Interviewer: The target is a fumarylacetoacetase-like C-terminal domain-containing protein from Sordariaceae.

Target sequence: MPLTQYTETNAPLPVVIIGKRVEIGSAVAEGLLPDIETIHFIQSLEAACAELPHIFAGHAPPEVSLPNNVGTHKYERQSRAVIIGRAFLVEEVEEMRASCAGIAKEPVAWLLNDPSVGPPPLPVDGALPGPEYALKAAVLAREVLAQWLGGDASDGGKVKDQVLFY

Starting minibinder sequence: QREELREELLEELIFIQILFKQLIESRKEQREEFANRKKGKDEEKEKRIMEREFEREYRKLYRIYDDIVEMLEELENQ

In silico complex, binder last:
Amino acid sequence: MPLTQYTETNAPLPVVIIGKRVEIGSAVAEGLLPDIETIHFIQSLEAACAELPHIFAGHAPPEVSLPNNVGTHKYERQSRAVIIGRAFLVEEVEEMRASCAGIAKEPVAWLLNDPSVGPPPLPVDGALPGPEYALKAAVLAREVLAQWLGGDASDGGKVKDQVLFY
Amino acid sequence: QREELREELLEELIFIQILFKQLIESRKEQREEFANRKKGKDEEKEKRIMEREFEREYRKLYRIYDDIVEMLEELENQ
């Protein structure tokens, strides 16, 4: 099931982004359009464990501890992926997954940013690092999701609930 | 006062970048040490532990980096 089935006319693939900075989360969400729709943005492990179970059950979270404007907040379709930044530990991602065990009806891809890249950018001429690396992150996440949606040919083409790195 | 805090936070980002570079270099050195050893089951386990420790430390530094950048963004928006 390639990403080409997820366009503005065919309902984009719904995802959640988890990250510390709203500016970066917003930039990633924009870079994922038009075929990937960010429905919700979460900024902490505690919030993720509290909010994701409701989202995977097809509901708005009843309480949002850190409200933000990132995301369409259209919860009726199950989120198919969670895209997670480098500030979160692997064991924290596993804790999030455990909090959602058995709730999602469709497989979920858990994308955790790969730390093998170099150091994060420094300020340039006194300017704060901008969202330029968010565009790179969006491209990488899109590529990993496209591969994941194609399924595992060695296992009958099945799409699986799994942790992937982008 | 605000200018002083901004400069301190920028200096902390530079320091954090140095820590990132040191961490990456340390990983490179450890990988080279593993490449020069005899292969064995315990060596592969030790290598996996080393790589997991690097990933964990990298993400902890990244969290601090993000916190500092967020503080700078708040100062710029006041």
């Amino acid at each position: 099931m390639p990403l080409t089935q997820y366009t503005e006319t065919n309902a984009p693939l719904p995802v959640v982004i988890i990250g510390k900075r709203v500016e970066i989360g917003s930039a990633v969400a924009e870079g994922l359009l038009p075929d990937i729709e960010t429905i919700h943005f979460i900024q902490s492990l505690e919030a993720a464990c509290a909010e994701l179970p409701h989202i995977f059950a097809g509901h708005a979270p009843p309480e949002v501890s850190l409200p933000n404007n990132v995301g369409t907040h259209k919860y009726e379709r199950q989120s198919r992926a969670v895209i997670i930044g480098r500030a979160f530990l692997v064991e924290e991602v596993e804790e999030m997954r455990a909090s959602c065990a058995g709730i999602a009806k469709e497989p979920v891809a858990w994308l955790l940013n790969d730390p093998s890249v170099g150091p994060p950018p420094l300020p340039v001429d006194g300017a704060l690092p901008g969202p330029e690396y968010a565009l790179k992150a969006a491209v990488l996440a899109r590529e990993v999701l496209a591969q994941w949606l194609g399924g595992d040919a060695s296992d009958g083409g099945k799409v699986k609930d799994q942790v992937l790195f982008y | 006062q605000r200018e002083e805090l901004r400069e301190e936070l920028l200096e902390e980002l530079i320091f954090i970048q140095i820590l990132f570079k040191q961490l990456i270099e340390s990983r490179k050195e450890q990988r080279e040490e593993f490449a020069n050893r005899k292969k064995g089951k315990d060596e592969e386990k030790e290598k996996r532990i080393m790589e997991r420790e690097f990933e964990r430390e990298y993400r902890k530094l990244y969290r601090i980096y993000d916190d500092i950048v967020e503080m700078l963004e708040e100062l710029e928006n006041q």

Designer: All structures and binding outcomes here are computed, and none is measured.

Interviewer: Does L10W, in the binder's first helix, hurt or help predicted binding?

Designer: It helps greatly. Leu10 rests against the target's Pro123, whereas Trp10 reaches Leu122 and Gly126 in the same loop. The broad indole ring probably covers this largely nonpolar surface more fully. This mutant becomes the template, the best design so far, on which further changes are made.

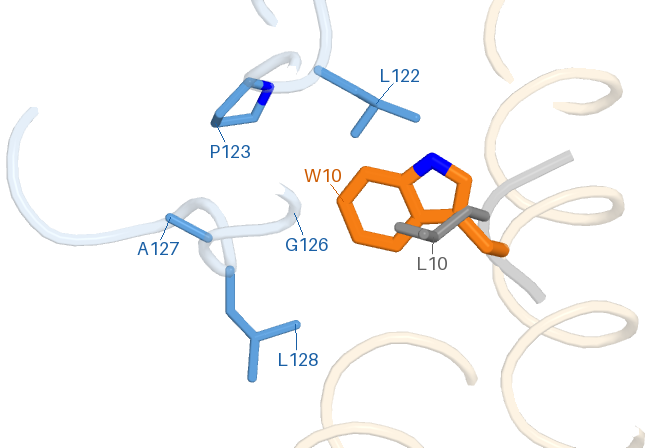
L10W beside target Leu122, Pro123 and Gly126, with the old side chain gray, the new one orange and target residues blue. The close-ups each come from a single predicted structure, whose polar contacts are dashed; some don't hold up in repeat predictions, and the text doesn't count them.

Interviewer: Is modelled binding better after R56H, in the second helix, or not?

Designer: No, it's far worse. Arg56 lies against the target's Leu89 and forms a salt bridge with its Glu91. Histidine keeps the leucine contact but loses the bridge, which suggests this spot needs a long, positively charged side chain.

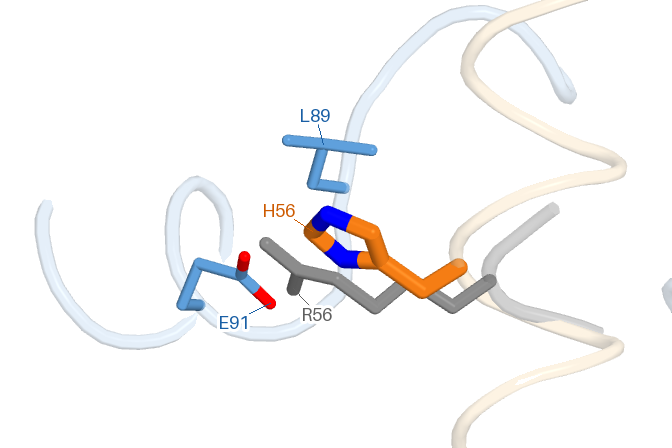
R56H with target Leu89 and Glu91.

Interviewer: Is predicted binding preserved, improved or reduced following I24W?

Designer: Sharply reduced. Ile24, in the first helix, only grazes the target's Gly118, while tryptophan presses against both Gly118 and Pro119. Elsewhere, the binder's Arg6 loses its hydrogen bond to the backbone of target Gly126. The bulky ring may disturb how the helix sits, though the contacts don't settle that.

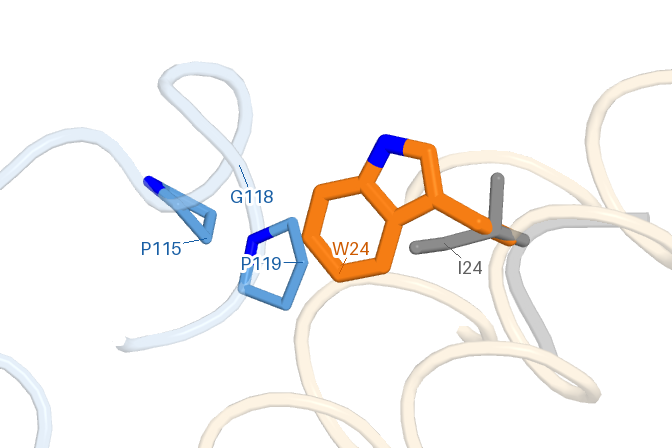
I24W with target Pro115, Gly118 and Pro119.

Interviewer: Does the model say F54Y helps or hurts?

Designer: It hurts. Phe54, in the second helix, has no lasting contact with the target. Tyrosine meets the target's Pro115 and hydrogen-bonds to its backbone, but the binder's Arg59 loses its bond to the backbone of target Phe88. The new bond may come at the expense of a more useful one.

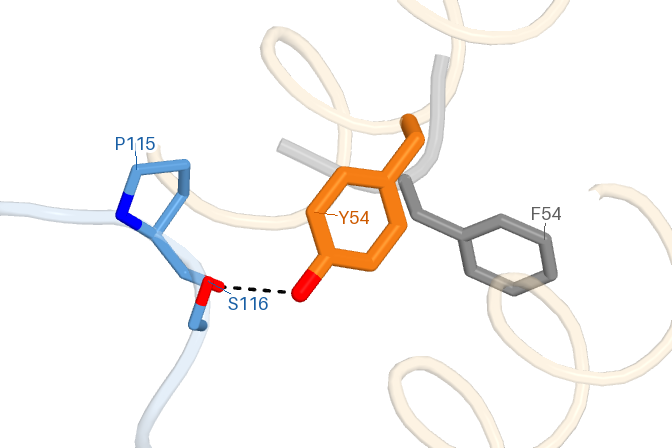
F54Y with target Pro115 and Ser116.

Interviewer: Is binding expected to be better with L13R, R27T and L72M together?

Designer: No, much worse. In the template, Leu13 touches the target's Leu122, Arg27 brushes its Ser116, and Leu72 lies on its Leu128. The mutant has no reliable bound position, so I can't describe new contacts. A charge beside Leu122 could be unfavorable, but none of these changes is tested separately.

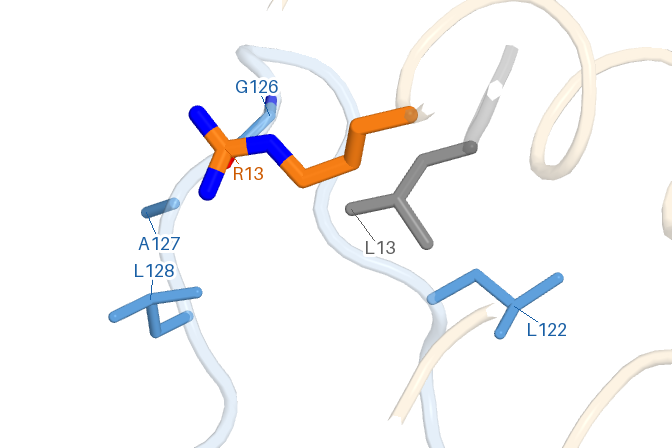
L13R with target Leu122, Gly126, Ala127 and Leu128.

Interviewer: Does Y65F preserve, improve or reduce computed binding?

Designer: It reduces it. Tyr65, in the second helix, sits against the target's Pro119 and Pro129. Without the hydroxyl, the ring meets Pro120, Leu122 and Pro129, while the binder's Arg59 and Tyr62 both lose touch with target Pro115. Phenylalanine suits such nonpolar neighbors chemically, so the cost may lie in how the helix settles.

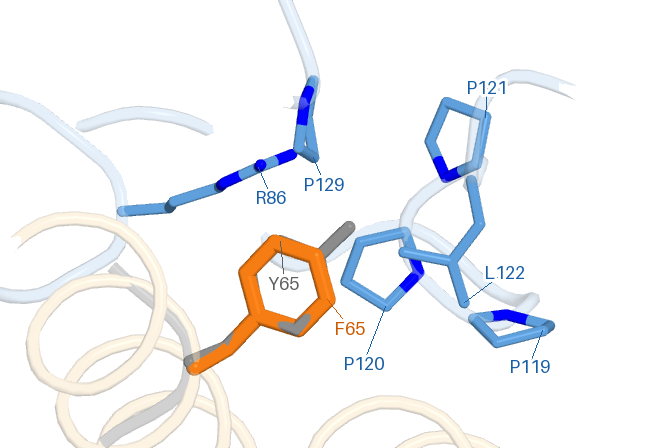
Y65F among target Pro119, Pro120, Leu122 and Pro129.

Interviewer: Do R6A, L13V and R63E together hurt or help the prediction?

Designer: They hurt badly, and the model can't place the binder with confidence. In the template, Arg6 bonds to the backbone of target Gly126, and Leu13 touches target Leu122. Arg63 bonds to the backbone of target Ala87 and pairs with target Glu92. A glutamate there could repel Glu92, although any of the changes may contribute.

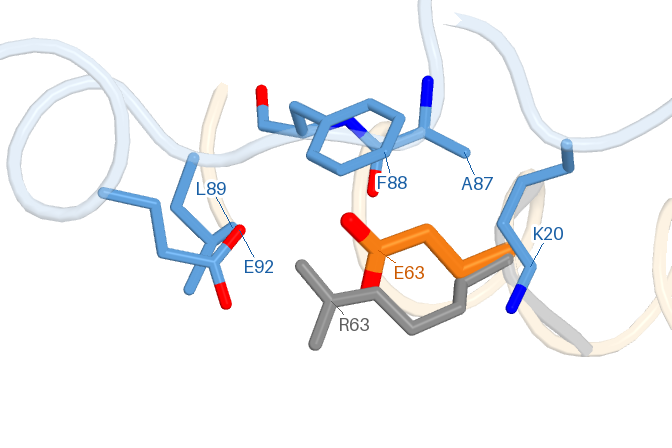
R63E laid onto the template's pose, with target Lys20, Ala87 and Glu92.

Interviewer: Is predicted binding better after R59I?

Designer: No, it's far weaker. From the second helix, Arg59 hydrogen-bonds to the backbones of the target's Phe88 and Asn113 while lying along its Leu89, Leu112 and Pro115. Isoleucine touches Ala87, Phe88 and Leu89, but its side chain can't donate hydrogen bonds. The site seems to need both arginine's reach and its polar tip.

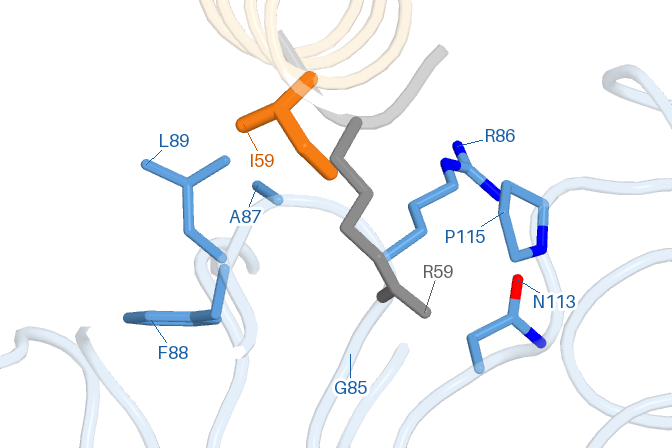
R59I with target Ala87, Phe88, Leu89, Asn113 and Pro115.

Interviewer: With Q17W, Y65F and V69M combined, is modelled binding preserved, improved or reduced?

Designer: Reduced. Like Gln17 in the first helix, Trp17 touches the target's Leu122 and bonds to its Pro120 backbone, and it adds contact with Pro119 and Pro120. Phe65 trades the target's Pro119 and Pro129 for Pro120. Met69 keeps valine's contacts with target Arg21 and Pro129 and adds Leu128. The larger side chains may crowd the loop, but Y65F alone is already unfavorable, so I can't assign blame.

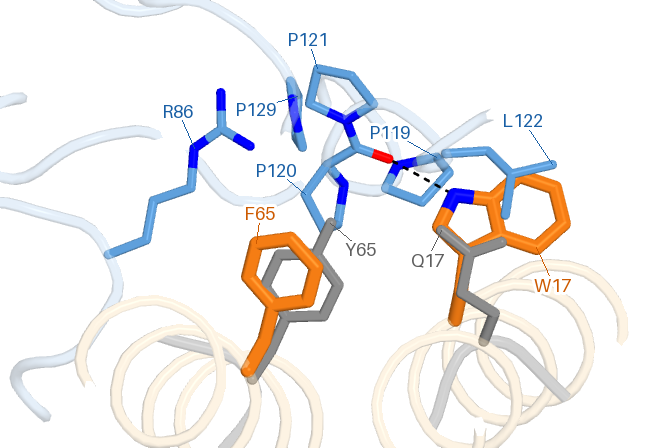
Q17W and Y65F with target Pro119, Pro120, Leu122 and Pro129.

Interviewer: Is R52K predicted to help or hurt?

Designer: Neither, really. At this second-helix position, neither arginine nor lysine makes steady contact with the target, and the positive charge is retained. The binder's Arg56 slips off target Leu89 at little apparent cost. The template stays as it is.

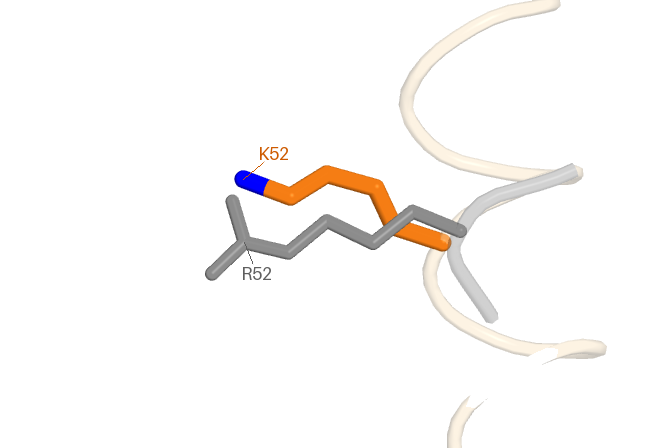
R52K, with no target residue near enough to be drawn.

Interviewer: Is computed binding better after E70I, or not?

Designer: Not better, about the same. Glu70, in the second helix, skims the target's Lys20, Arg21, Val22 and Gln43. Isoleucine settles against Lys20 and Arg21, presumably along their hydrocarbon stems. Closer contact may just offset losing a negative charge near these basic residues. Glu70 stays.

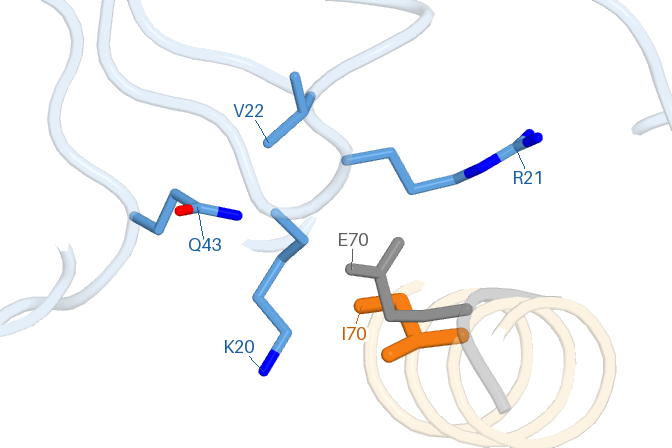
E70I with target Lys20, Arg21, Val22 and Gln43.

Interviewer: Does E73D preserve, improve or reduce predicted binding?

Designer: It reduces it greatly. Glu73, near the end of the second helix, forms a salt bridge with the target's Arg21 and touches its Leu128 and similarly charged Glu23. Aspartate retains only the Leu128 contact. It has the same charge but is one carbon shorter, apparently too short to reach Arg21.

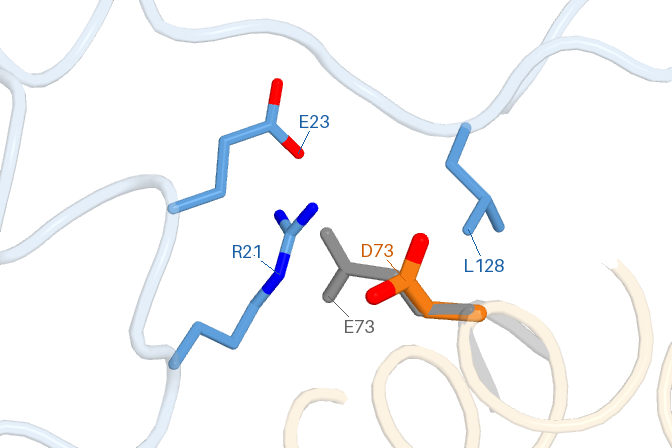
E73D with target Arg21, Glu23 and Leu128.

Interviewer: Does Y65W hurt or help in the model?

Designer: It hurts a great deal. Tryptophan gives up tyrosine's contacts with the target's Pro119 and Pro129 and meets Pro120 instead. The fused rings probably fit poorly among these rigid prolines.

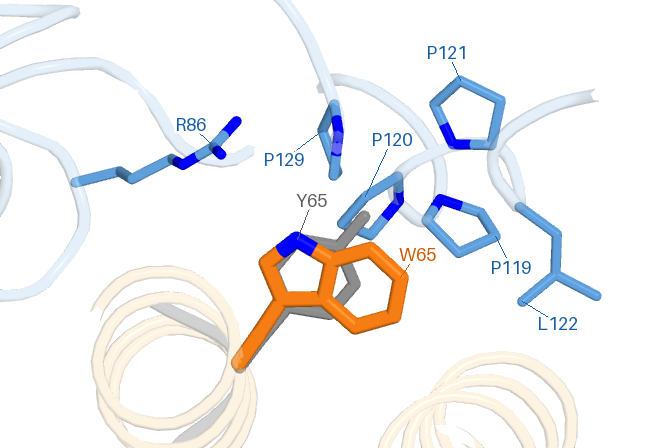
Y65W with target Pro119, Pro120 and Pro129.

Interviewer: Is binding expected to be better after R63V?

Designer: No, far worse. Valine still touches the target's Ala87, but loses arginine's hydrogen bond to that backbone and its salt bridge with target Glu92. A short nonpolar side chain can replace neither, which likely explains the drop.

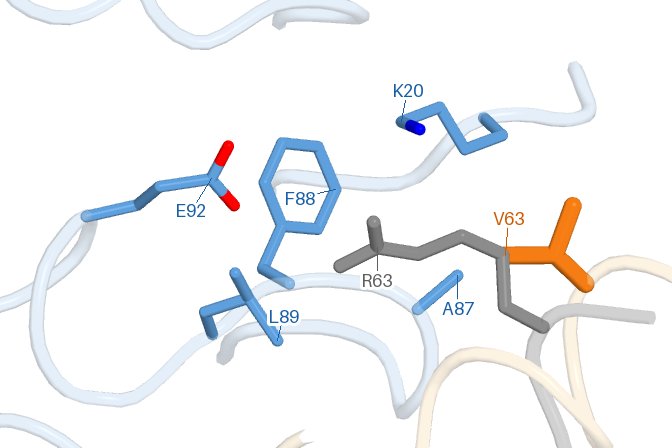
R63V with target Ala87 and Glu92.

Interviewer: And following R63D, is predicted binding preserved, improved or reduced?

Designer: Greatly reduced. Aspartate gains a salt bridge and a backbone hydrogen bond with the target's Lys20, but abandons its Ala87 and Glu92. As with valine, the binder's Arg59 and Tyr62 also leave target Pro115. I infer that arginine's particular links help seat the helix, and a different salt bridge is no substitute.

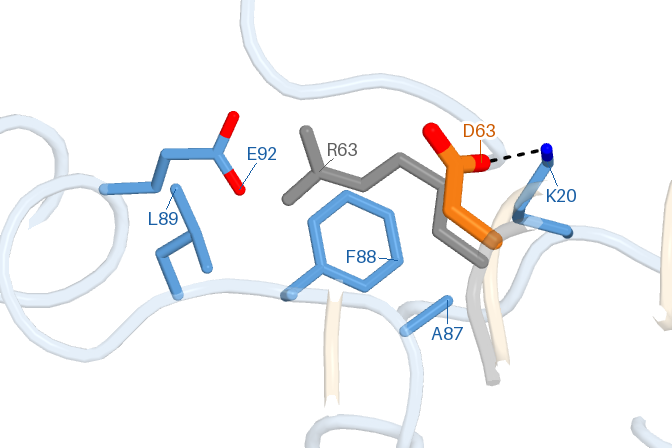
R63D with target Lys20, Ala87 and Glu92.

Interviewer: Do E57A, Y65F and V69A together hurt or help predicted binding?

Designer: They help. All are in the second helix, where position 57 has no steady target contact before or after. Phe65 keeps the target's Pro129 and trades Pro119 for Pro121 and Pro123. Ala69 keeps target Arg21 and trades Pro129 for Leu128. Since Y65F alone is unfavorable, its surroundings seem to matter. Perhaps the smaller residue one turn away lets the ring settle differently, but neither alanine is tested alone. This mutant becomes the template.

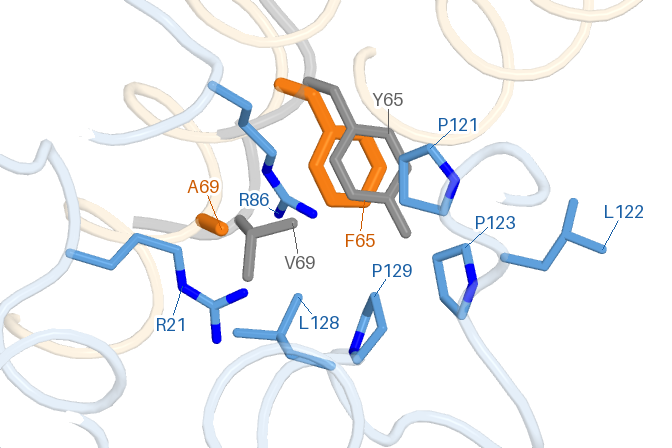
Y65F and V69A with target Arg21, Pro121, Pro123, Leu128 and Pro129.

Interviewer: Is modelled binding better with Y62Q, A69W and E73K, or not?

Designer: No, it's worse. Tyr62 lies against the target's Arg86, Pro115 and Pro121 and bonds to its Pro119 backbone, whereas glutamine meets only Arg86 and Ala87. Trp69 touches the same target residues as alanine, Arg21 and Leu128. Lys73 loses the salt bridge with target Arg21 and merely brushes Glu23. That loss echoes E73D, though the changes at 62 and 69 could matter too.

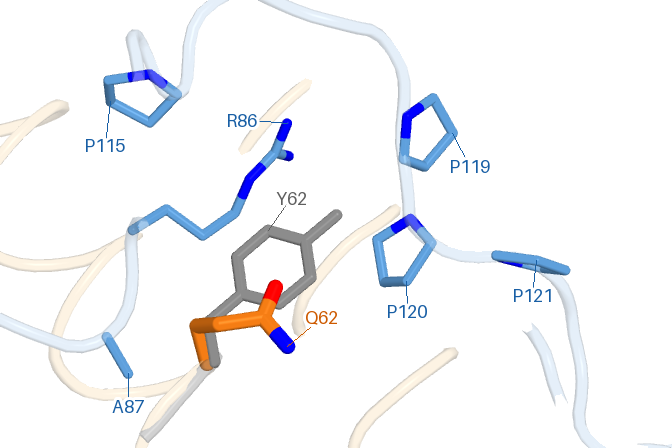
Y62Q with target Arg86, Ala87, Pro115, Pro119 and Pro121.

Interviewer: Which design is best overall?

Designer: The template carrying L10W, E57A, Y65F and V69A. It is predicted to bind far better than the start, with a confidently modelled interface.

Final sequence: QREELREELWEELIFIQILFKQLIESRKEQREEFANRKKGKDEEKEKRIMEREFERAYRKLYRIFDDIAEMLEELENQ

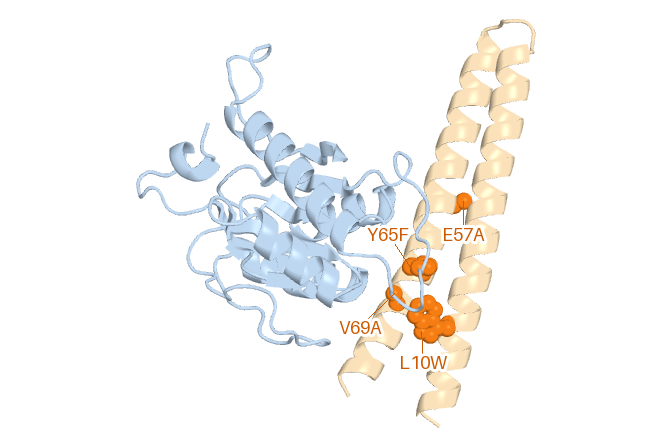
The final complex, with the target pale blue, the binder pale orange and side chains that differ from the start as orange spheres.

Interviewer: What does this target want from a binder?

Designer: The predictions favor ring-shaped side chains along the target's proline-rich loop, from Pro115 to Pro129. The binder's Trp10 is the clearest single gain. Phe20, Tyr58 and Tyr62 also line that loop, and Phe65 is favored in the company of Ala57 and Ala69.

They also favor long charged side chains on the second helix. The binder's Arg56 pairs with target Glu91, its Arg59 bonds to the target backbone at Phe88 and Asn113, its Arg63 reaches target Ala87 and Glu92, and its Glu73 pairs with target Arg21. Binder positions 52 and 70 tolerate the changes tried.

The models argue against shortening those key charged side chains or removing their charge, and against tryptophan at binder positions 24 and 65 or tyrosine at 54. An added contact doesn't by itself improve predicted binding, particularly when existing hydrogen bonds or salt bridges are lost along the way.